# Tuning a nanobody against Spizellomyces LAMTOR4

The target was late endosomal/lysosomal adaptor and MAPK and MTOR activator 4 (LAMTOR4) from Spizellomyces, or possibly one domain of it. The site combined a helical stretch, several strands and their connecting loops, with hydrophobic side chains bordered by polar and charged ones.

Target sequence: MSKSAETSSQEHTEVLTALSRSVPDQTGLLILNAVNGTVLASSGDLADDPATAKDVFGMIHDARKAVGATGKNEDLQRINVSLGSCVIVITADERHIYAVKKNN

Starting nanobody: QVQLVESGGGLVQAGDSLRLSCAASGLTGDILISGWFRQAPGREREFVASIFRRLAYAYGTDSVKGRFAISRDNAKNTMYLQMNSLKPEDTAVYYCAALAEESDDTLVTYWGQGTQVTVSS

Predicted structure:
Amino acid sequence: MSKSAETSSQEHTEVLTALSRSVPDQTGLLILNAVNGTVLASSGDLADDPATAKDVFGMIHDARKAVGATGKNEDLQRINVSLGSCVIVITADERHIYAVKKNN
Amino acid sequence: QVQLVESGGGLVQAGDSLRLSCAASGLTGDILISGWFRQAPGREREFVASIFRRLAYAYGTDSVKGRFAISRDNAKNTMYLQMNSLKPEDTAVYYCAALAEESDDTLVTYWGQGTQVTVSS
């Protein structure tokens, strides 16, 4: 089965939710284009949250700039944002940013 | 044209192992999430396991936890499901599914045609 792009965000959310069961205790998931920050998929607590998507995008870009400034030729592996009630784990490659929100 | 093709199914005895493969071809972008579902005759399709491109989690229903492991070979665009300690209740058609990026930042869901796994007692 496949679906057109114009109906895809709701259907991607349903498929993403089913597939995300492999991430224990997650309450939200987010996938962004790493170049421009476009939301490619979102689910749970991170669905319909463009402010968090913008913040996640900015954190990855700022962290990559900081790592590059060290001159050590290393790549950012992960950002963990620990809050009182939840954690957001953020990873990225050259093309995509992944964020998972988990309750504590 | 993107296609997901499952292979590795068959008839085995209880306690045996099988490894399923899901090979992707025709991709214009990356697979971001992929996973396995199964459907036994007369039952609803159920989630088995999934894997993210960057987050390698492999969890499923309680009935497969600890027995099945999902993995991925990015160079081959192939996902695997290692099924150990098979039981008759694992008998089903196993489908792979993927959420993949097209060349224009559009995400599309793809499904394979399925591979039969039959576990005799």
């Amino acid at each position: 089965m496949s679906k057109s792009a114009e109906t895809s965000s709701q259907e991607h959310t349903e498929v993403l939710t089913a597939l995300s069961r492999s991430v224990p205790d997650q309450t939200g998931l987010l996938i962004l284009n790493a170049v421009n920050g476009t939301v490619l998929a979102s689910s749970g607590d991170l669905a319909d949250d463009p402010a968090t998507a913008k913040d996640v995008f900015g954190m990855i870009h700022d962290a990559r700039k900081a790592v590059g400034a060290t001159g050590k030729n290393e790549d950012l592996q992960r950002i963990n944002v620990s809050l009182g009630s939840c954690v957001i784990v953020i990873t990225a490659d050259e093309r995509h940013i992944y964020a998972v929100k988990k309750n504590n | 044209q993107v296609q997901l093709v499952e292979s590795g199914g068959g008839l085995v005895q209880a306690g045996d192992s099988l490894r399923l493969s899901c090979a992707a071809s025709g991709l214009t972008g990356d697979i971001l999430i992929s996973g396995w579902f199964r459907q036994a005759p007369g039952r609803e399709r159920e989630f088995v396991a999934s894997i993210f491109r960057r987050l390698a989690y492999a969890y499923g229903t309680d009935s497969v936890k600890g027995r099945f492991a999902i993995s991925r070979d990015n160079a081959k665009n192939t996902m695997y499901l290692q099924m150990n300690s098979l039981k008759p209740e694992d008998t089903a058609v196993y489908y792979c599914a993927a959420l993949a990026e097209e060349s224009d930042d559009t995400l599309v869901t793809y499904w394979g045609q399925g591979t039969q796994v039959t576990v005799s007692s």

Nothing was assayed: all structures and effects on binding were predicted by a model. Residues are numbered sequentially along each chain, without an antibody scheme. Each mutant was made from, and compared with, the best design so far, called the parent. All mutations were in the nanobody.

## CDR1 and the target's R95

Relative to the parent, D30→V with S34→P did essentially nothing to predicted binding. D30 had formed a salt bridge with target R95 and rested against H96, whereas valine only grazed H96. Position 34 stayed at the fringe of target L19. The salt bridge appeared dispensable, although new contacts elsewhere may have compensated. The parent was kept.

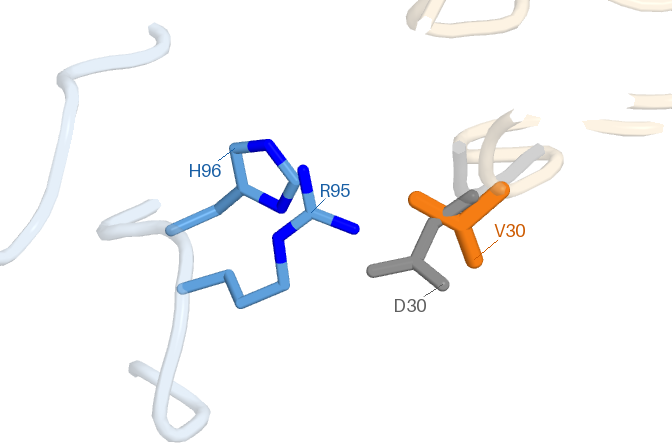
D30→V beside target R95 and H96, with the old side chain gray, the new one orange and the target's residues blue. The close-ups each come from a single predicted structure, whose polar contacts are dashed; the description keeps to bonds found in a majority of the models.

The model suggested that D30→Y with D105→A left affinity about where it was. Tyrosine replaced the salt bridge with packing against target R95 and H96, both of which can lie against an aromatic ring. In CDR3, alanine gave up the hydrogen bond from D105 to target N33. Neither aspartate seemed essential, and the parent stayed.

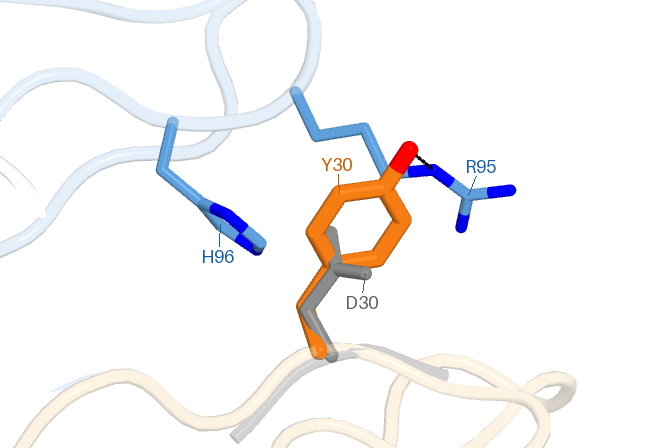
D30→Y with target R95 and H96.

## CDR2 between the helix and the strands

For A58→P with D104→E, predicted binding improved, and both mutations were carried forward. A58 had only brushed target S22, and neither new residue touched the target steadily, so the contacts did not explain the gain. Proline may have stiffened the end of CDR2, but its effect was not separated from that of E104.

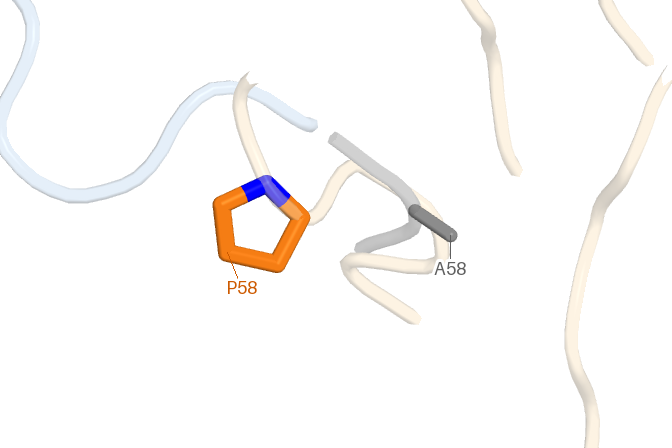
A58→P, with the old binder laid onto the new pose and no target residue close enough to be drawn.

The mutant carrying S50→Q and Y110→H was predicted to bind more weakly than the parent. S50 had hydrogen-bonded to the backbone of target L19 and to S22, just past the helix. Glutamine made neither bond, and the pose shifted, perhaps because the longer side chain did not fit. H110 also lost the tyrosine's contact with target A5, so either mutation could have contributed.

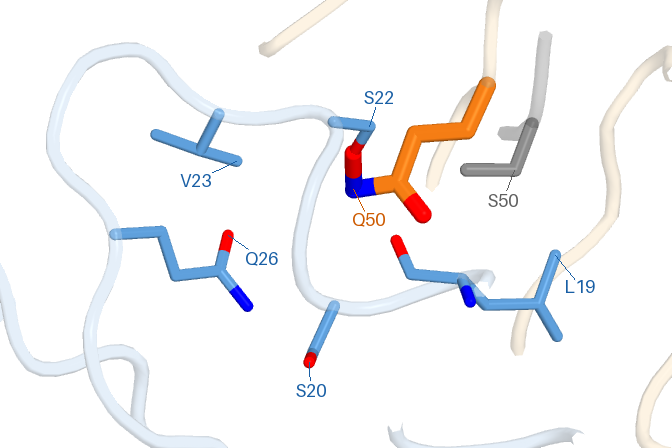
S50→Q near target L19, S20, S22, V23 and Q26.

Introduced into the parent, S34→V and R54→L produced no net change in modelled binding. Leucine could not keep the hydrogen bond from R54 to the backbone of target A92, but it packed against A92, D93, H96 and Y98. V34 made no steady contact, and binder E101 lost its salt bridge to target R95. Gains and losses may have cancelled, and the parent stayed.

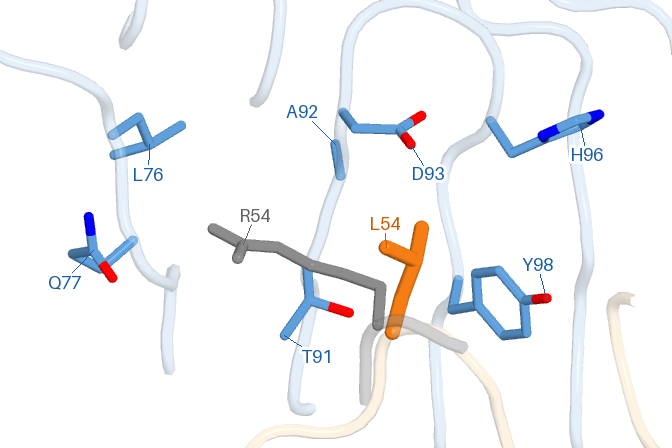
R54→L among target residues including A92, D93, H96 and Y98.

The R54→S, V108→S variant improved predicted binding and became the parent. S54 hydrogen-bonded to target T91 instead of the A92 backbone and still lay against Y98, while S108 gave up the valine's contact with target A5. A short hydroxyl may have suited this strand surface better than a long, flexible arginine, though the two mutations were not tested apart.

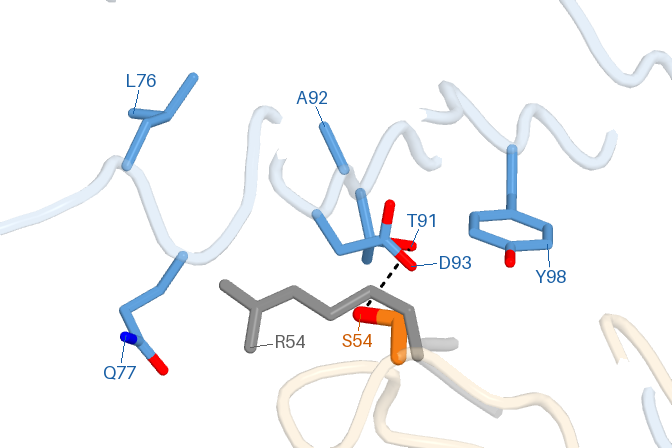
R54→S near target T91, A92, D93 and Y98.

## CDR1 on the strand face, with changes in CDR2

According to the model, L32→F with I33→T left affinity far lower than before. F32 touched the same target residues as leucine had: I31, H96 and Y98. The smaller, more polar T33 kept target L19 but lost I31, and binder D30 lost its salt bridge. This hydrophobic patch probably needed side chains of the right shape, since simply reaching it was not enough.

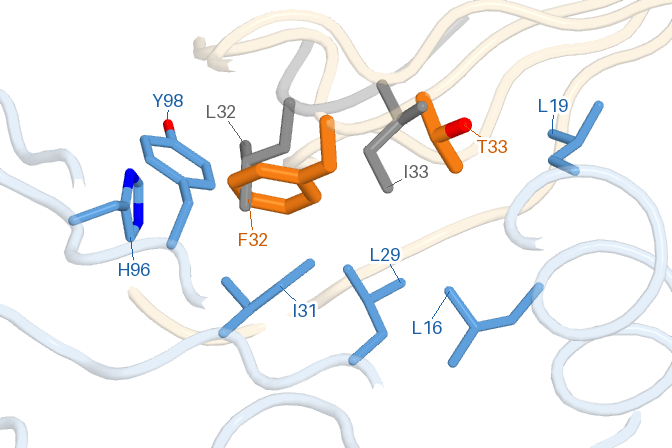
L32→F and I33→T against target residues including L19, I31, H96 and Y98.

With D30→E and P58→G, computed binding worsened. Glutamate kept the negative charge but made only glancing contact with target R95. Glycine lost the packing against target R78 that P58 had acquired by then. Because the salt bridge had been given up before without apparent cost, the exchange of a rigid proline for a flexible glycine was a plausible cause, though an unproven one.

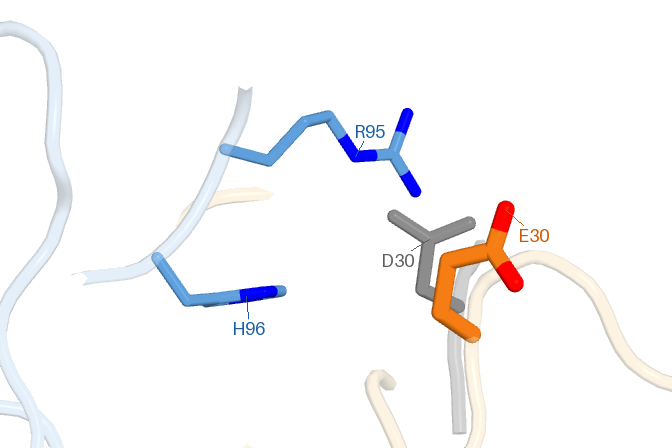
D30→E beside target R95 and H96.

The mutant with D30→Q and S50→V was expected to bind more weakly than the parent. Q30 traded the salt bridge for packing on target R95 and a hydrogen bond to H96. V50 still touched target L19 and S22 but had no hydroxyl to bond with them, and binder F47 lost target A18 and R21. Suspicion again fell on position 50.

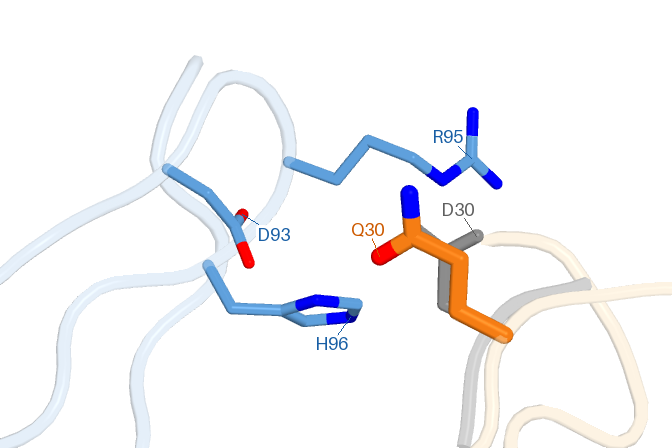
D30→Q with target D93, R95 and H96.

## The CDR2 aromatics and the flank of CDR3

Together, R53→K, Y57→F and L107→V produced a predicted gain in binding, and all three were kept. K53 preserved the salt bridge to target D93 and added a hydrogen bond to H96, despite sitting near the like charge of R95. F57 left target V23, retained T91 and V100, and gained V89 and Y98, a largely nonpolar surface that plausibly suited a ring without a hydroxyl. V107 touched target H12 as well as L40. No single mutation could be credited.

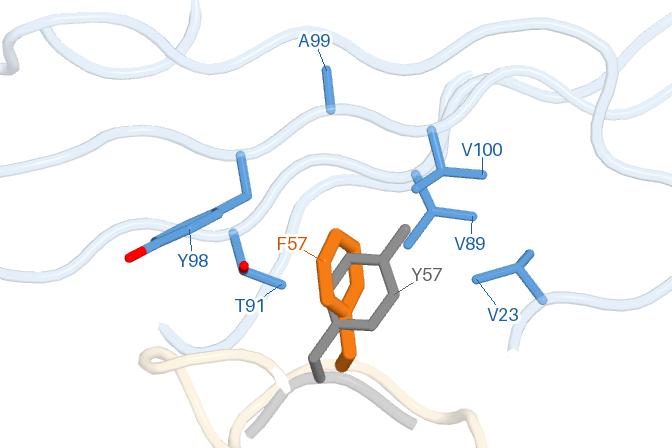
Y57→F among target residues including V23, V89, T91, Y98 and V100.

The effect of F52→L with D105→L was to reduce predicted binding. F52 had spanned target V23, L29 and Y98, whereas leucine reached only L29. L105 stayed against target T38 but could not hydrogen-bond to N33. As alanine had been tolerated at 105, the loss of the broad aromatic ring seemed the likelier cause.

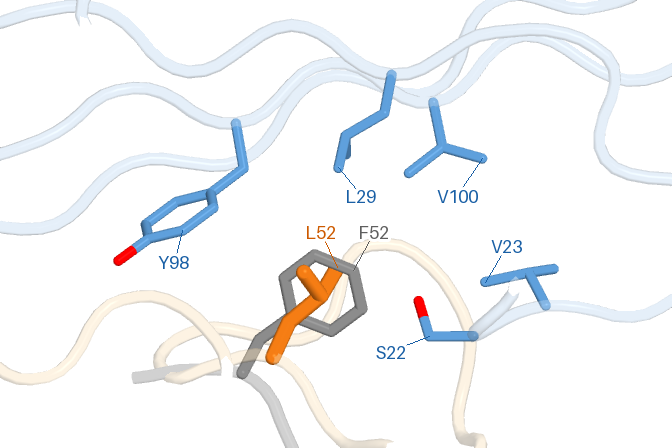
F52→L near target V23, L29, Y98 and V100.

The model suggested that A56→G with T106→Y left affinity higher than before, and this mutant became the parent. G56 kept the backbone hydrogen bond to target R78 but lost contact with T91. Y106, like the threonine, only skimmed target L40. These contacts did not explain the gain, but elsewhere binder F52 reached target S20 and binder W111 hydrogen-bonded to target E11, hinting at slightly better seating.

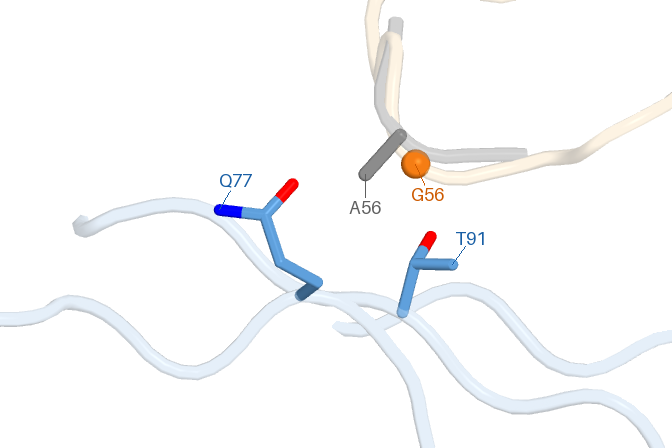
A56→G beside target Q77 and T91.

For S50→H with D105→S, predicted binding worsened sharply. Histidine lay against target L19 but lost the serine's hydrogen bonds, and S105 lost the bond to target N33. Binder F47, F52 and G56 also lost contacts, with target R21, V23 and R78 respectively. A bulky ring at 50 may have pried the surrounding interface apart.

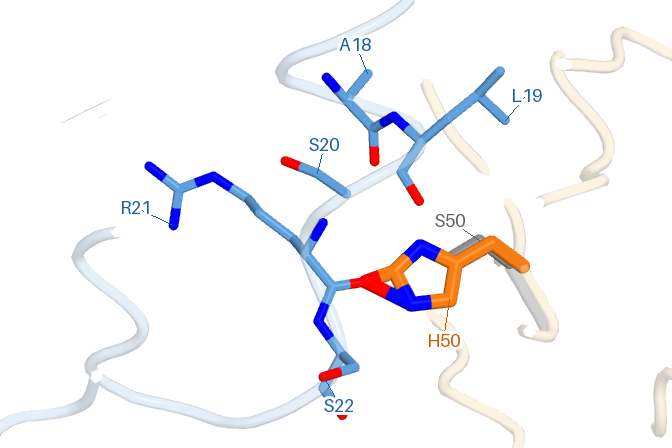
S50→H near target A18, L19, S20, R21 and S22.

The mutant carrying F52→E and D105→E was predicted to bind far more weakly than the parent. F52 had been nestled among target S20, V23, L29, Y98 and V100, and glutamate made only faint contacts there. E105 lost the aspartate's bond to target N33, and binder F57 came away from target V89 and T91. Placing a charge in a mostly hydrophobic hollow was probably costly.

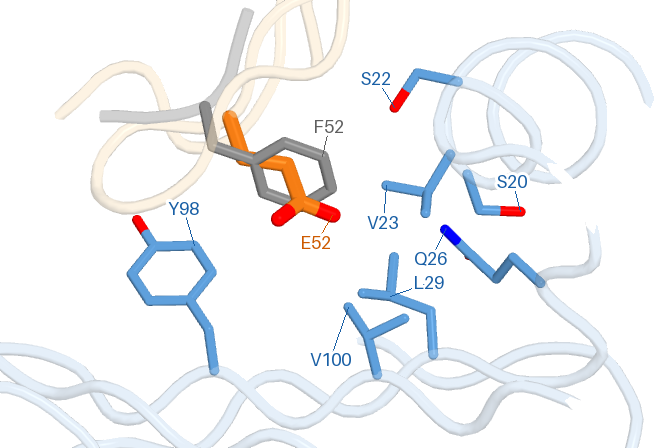
F52→E among target residues including V23, Q26, L29, Y98 and V100.

## The target helix and its surroundings

Placed in the parent, S108→K and T109→R produced a large loss in modelled binding. K108 remained peripheral. R109 still packed on target H12 and V15 but lost the threonine's hydrogen bond to H12, and binder W111 lost its bond to target E11. Long, positive side chains seemed a poor match for this helix face.

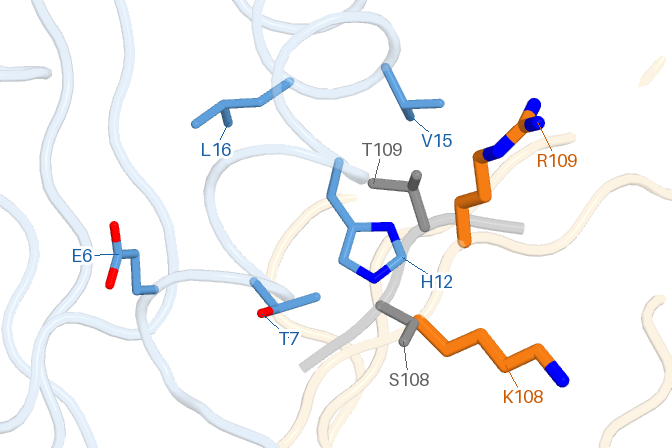
S108→K and T109→R near target residues including H12, V15 and L16.

The L32→E, G35→N variant greatly reduced predicted binding. L32 had packed on target I31 and H96, and G35 had lain at the edge of target L19. The mutant could not be placed reliably, so its contacts were unknown. A charge against I31, or added bulk where glycine had been, could have been responsible.

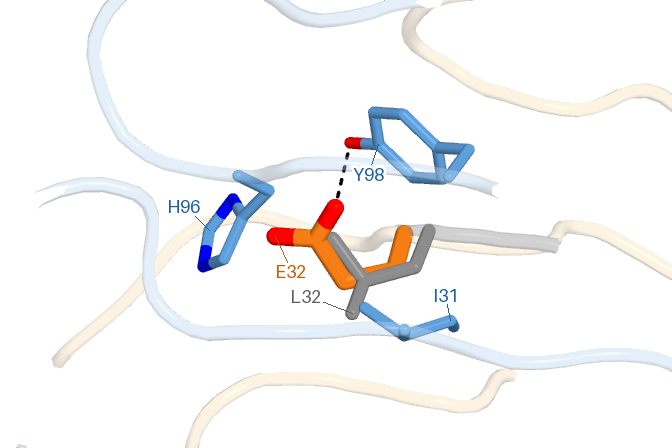
L32→E with target I31, H96 and Y98.

In the model, S50→P with Y59→W left affinity far lower than before. Proline touched target S22 but lost the serine's hydrogen bonds and its packing on L19. Tryptophan kept target V23 and reached V100, but gave up P24 and K102. Binder F47 and F52 also lost contacts, suggesting a disturbance that spread beyond the mutated positions.

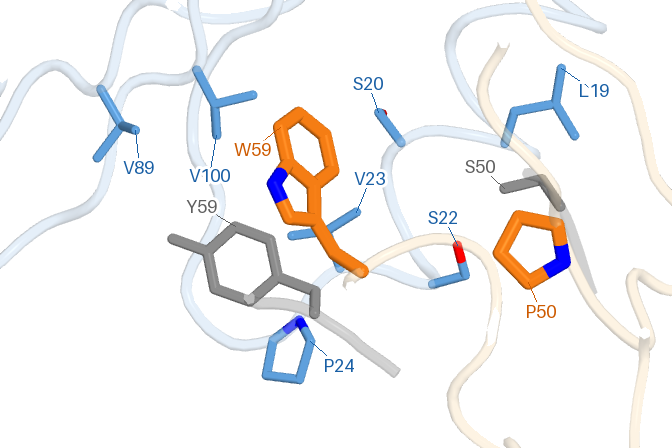
Y59→W and S50→P near target residues including L19, S22, V23, P24 and V100.

With S50→E, G56→N and T109→Y, computed binding fell steeply. The parent's small residues had hydrogen-bonded to the target: S50 to L19 and S22, G56 to R78, and T109 to H12. All three replacements were larger and may have crowded the interface, but with no trustworthy pose the cause remained open.

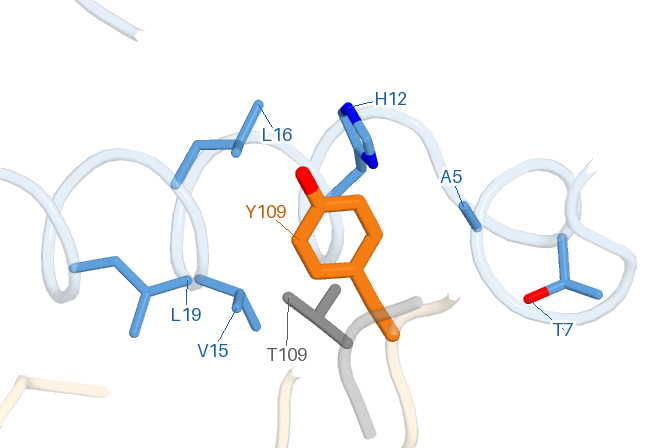
T109→Y near target residues including H12, V15, L16 and L19.

## The whole interface

The best design was the mutant that added A56→G and T106→Y. It also carried A58→P, D104→E, R54→S, V108→S, R53→K, Y57→F and L107→V. It was predicted to bind far better than the starting nanobody, with a confidently modelled interface.

Final nanobody: QVQLVESGGGLVQAGDSLRLSCAASGLTGDILISGWFRQAPGREREFVASIFKSLGFPYGTDSVKGRFAISRDNAKNTMYLQMNSLKPEDTAVYYCAALAEESEDYVSTYWGQGTQVTVSS

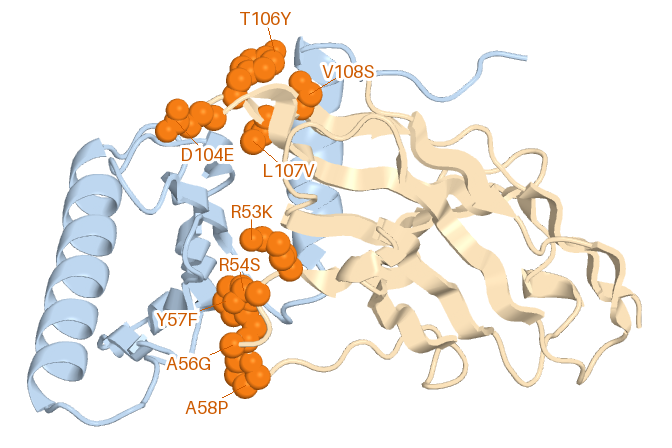
The final complex, with the target pale blue, the binder pale orange and the side chains that differ from the start as orange spheres.

Because mutations always came in groups, preferences at single positions remained inferences. The predictions favored a hydrophobic core: aliphatic L32 and I33 against target I31 and L19, aromatic F52 over target V23, L29 and Y98, and F57 on target V89 and V100. Binder Y59 beside target P24, and framework F37 and F47 on the target helix, extended that surface.

Around the core, they favored small hydroxyl side chains: S50 bonding to the backbone of target L19 and to S22, S54 to target T91, and T109 to target H12. Every mutant that replaced S50 was predicted to bind less well. The favored CDR2 also had a positive residue at 53 facing target D93, glycine at 56 and proline at 58. Binder D30 and E101 paired with target R95, though each salt bridge was lost in a mutant that held level, as was the bond from binder D105 to target N33.

The predictions argued against replacing S50, placing acids at 32 or 52, shrinking the ring at 52, and putting bulky side chains at 109.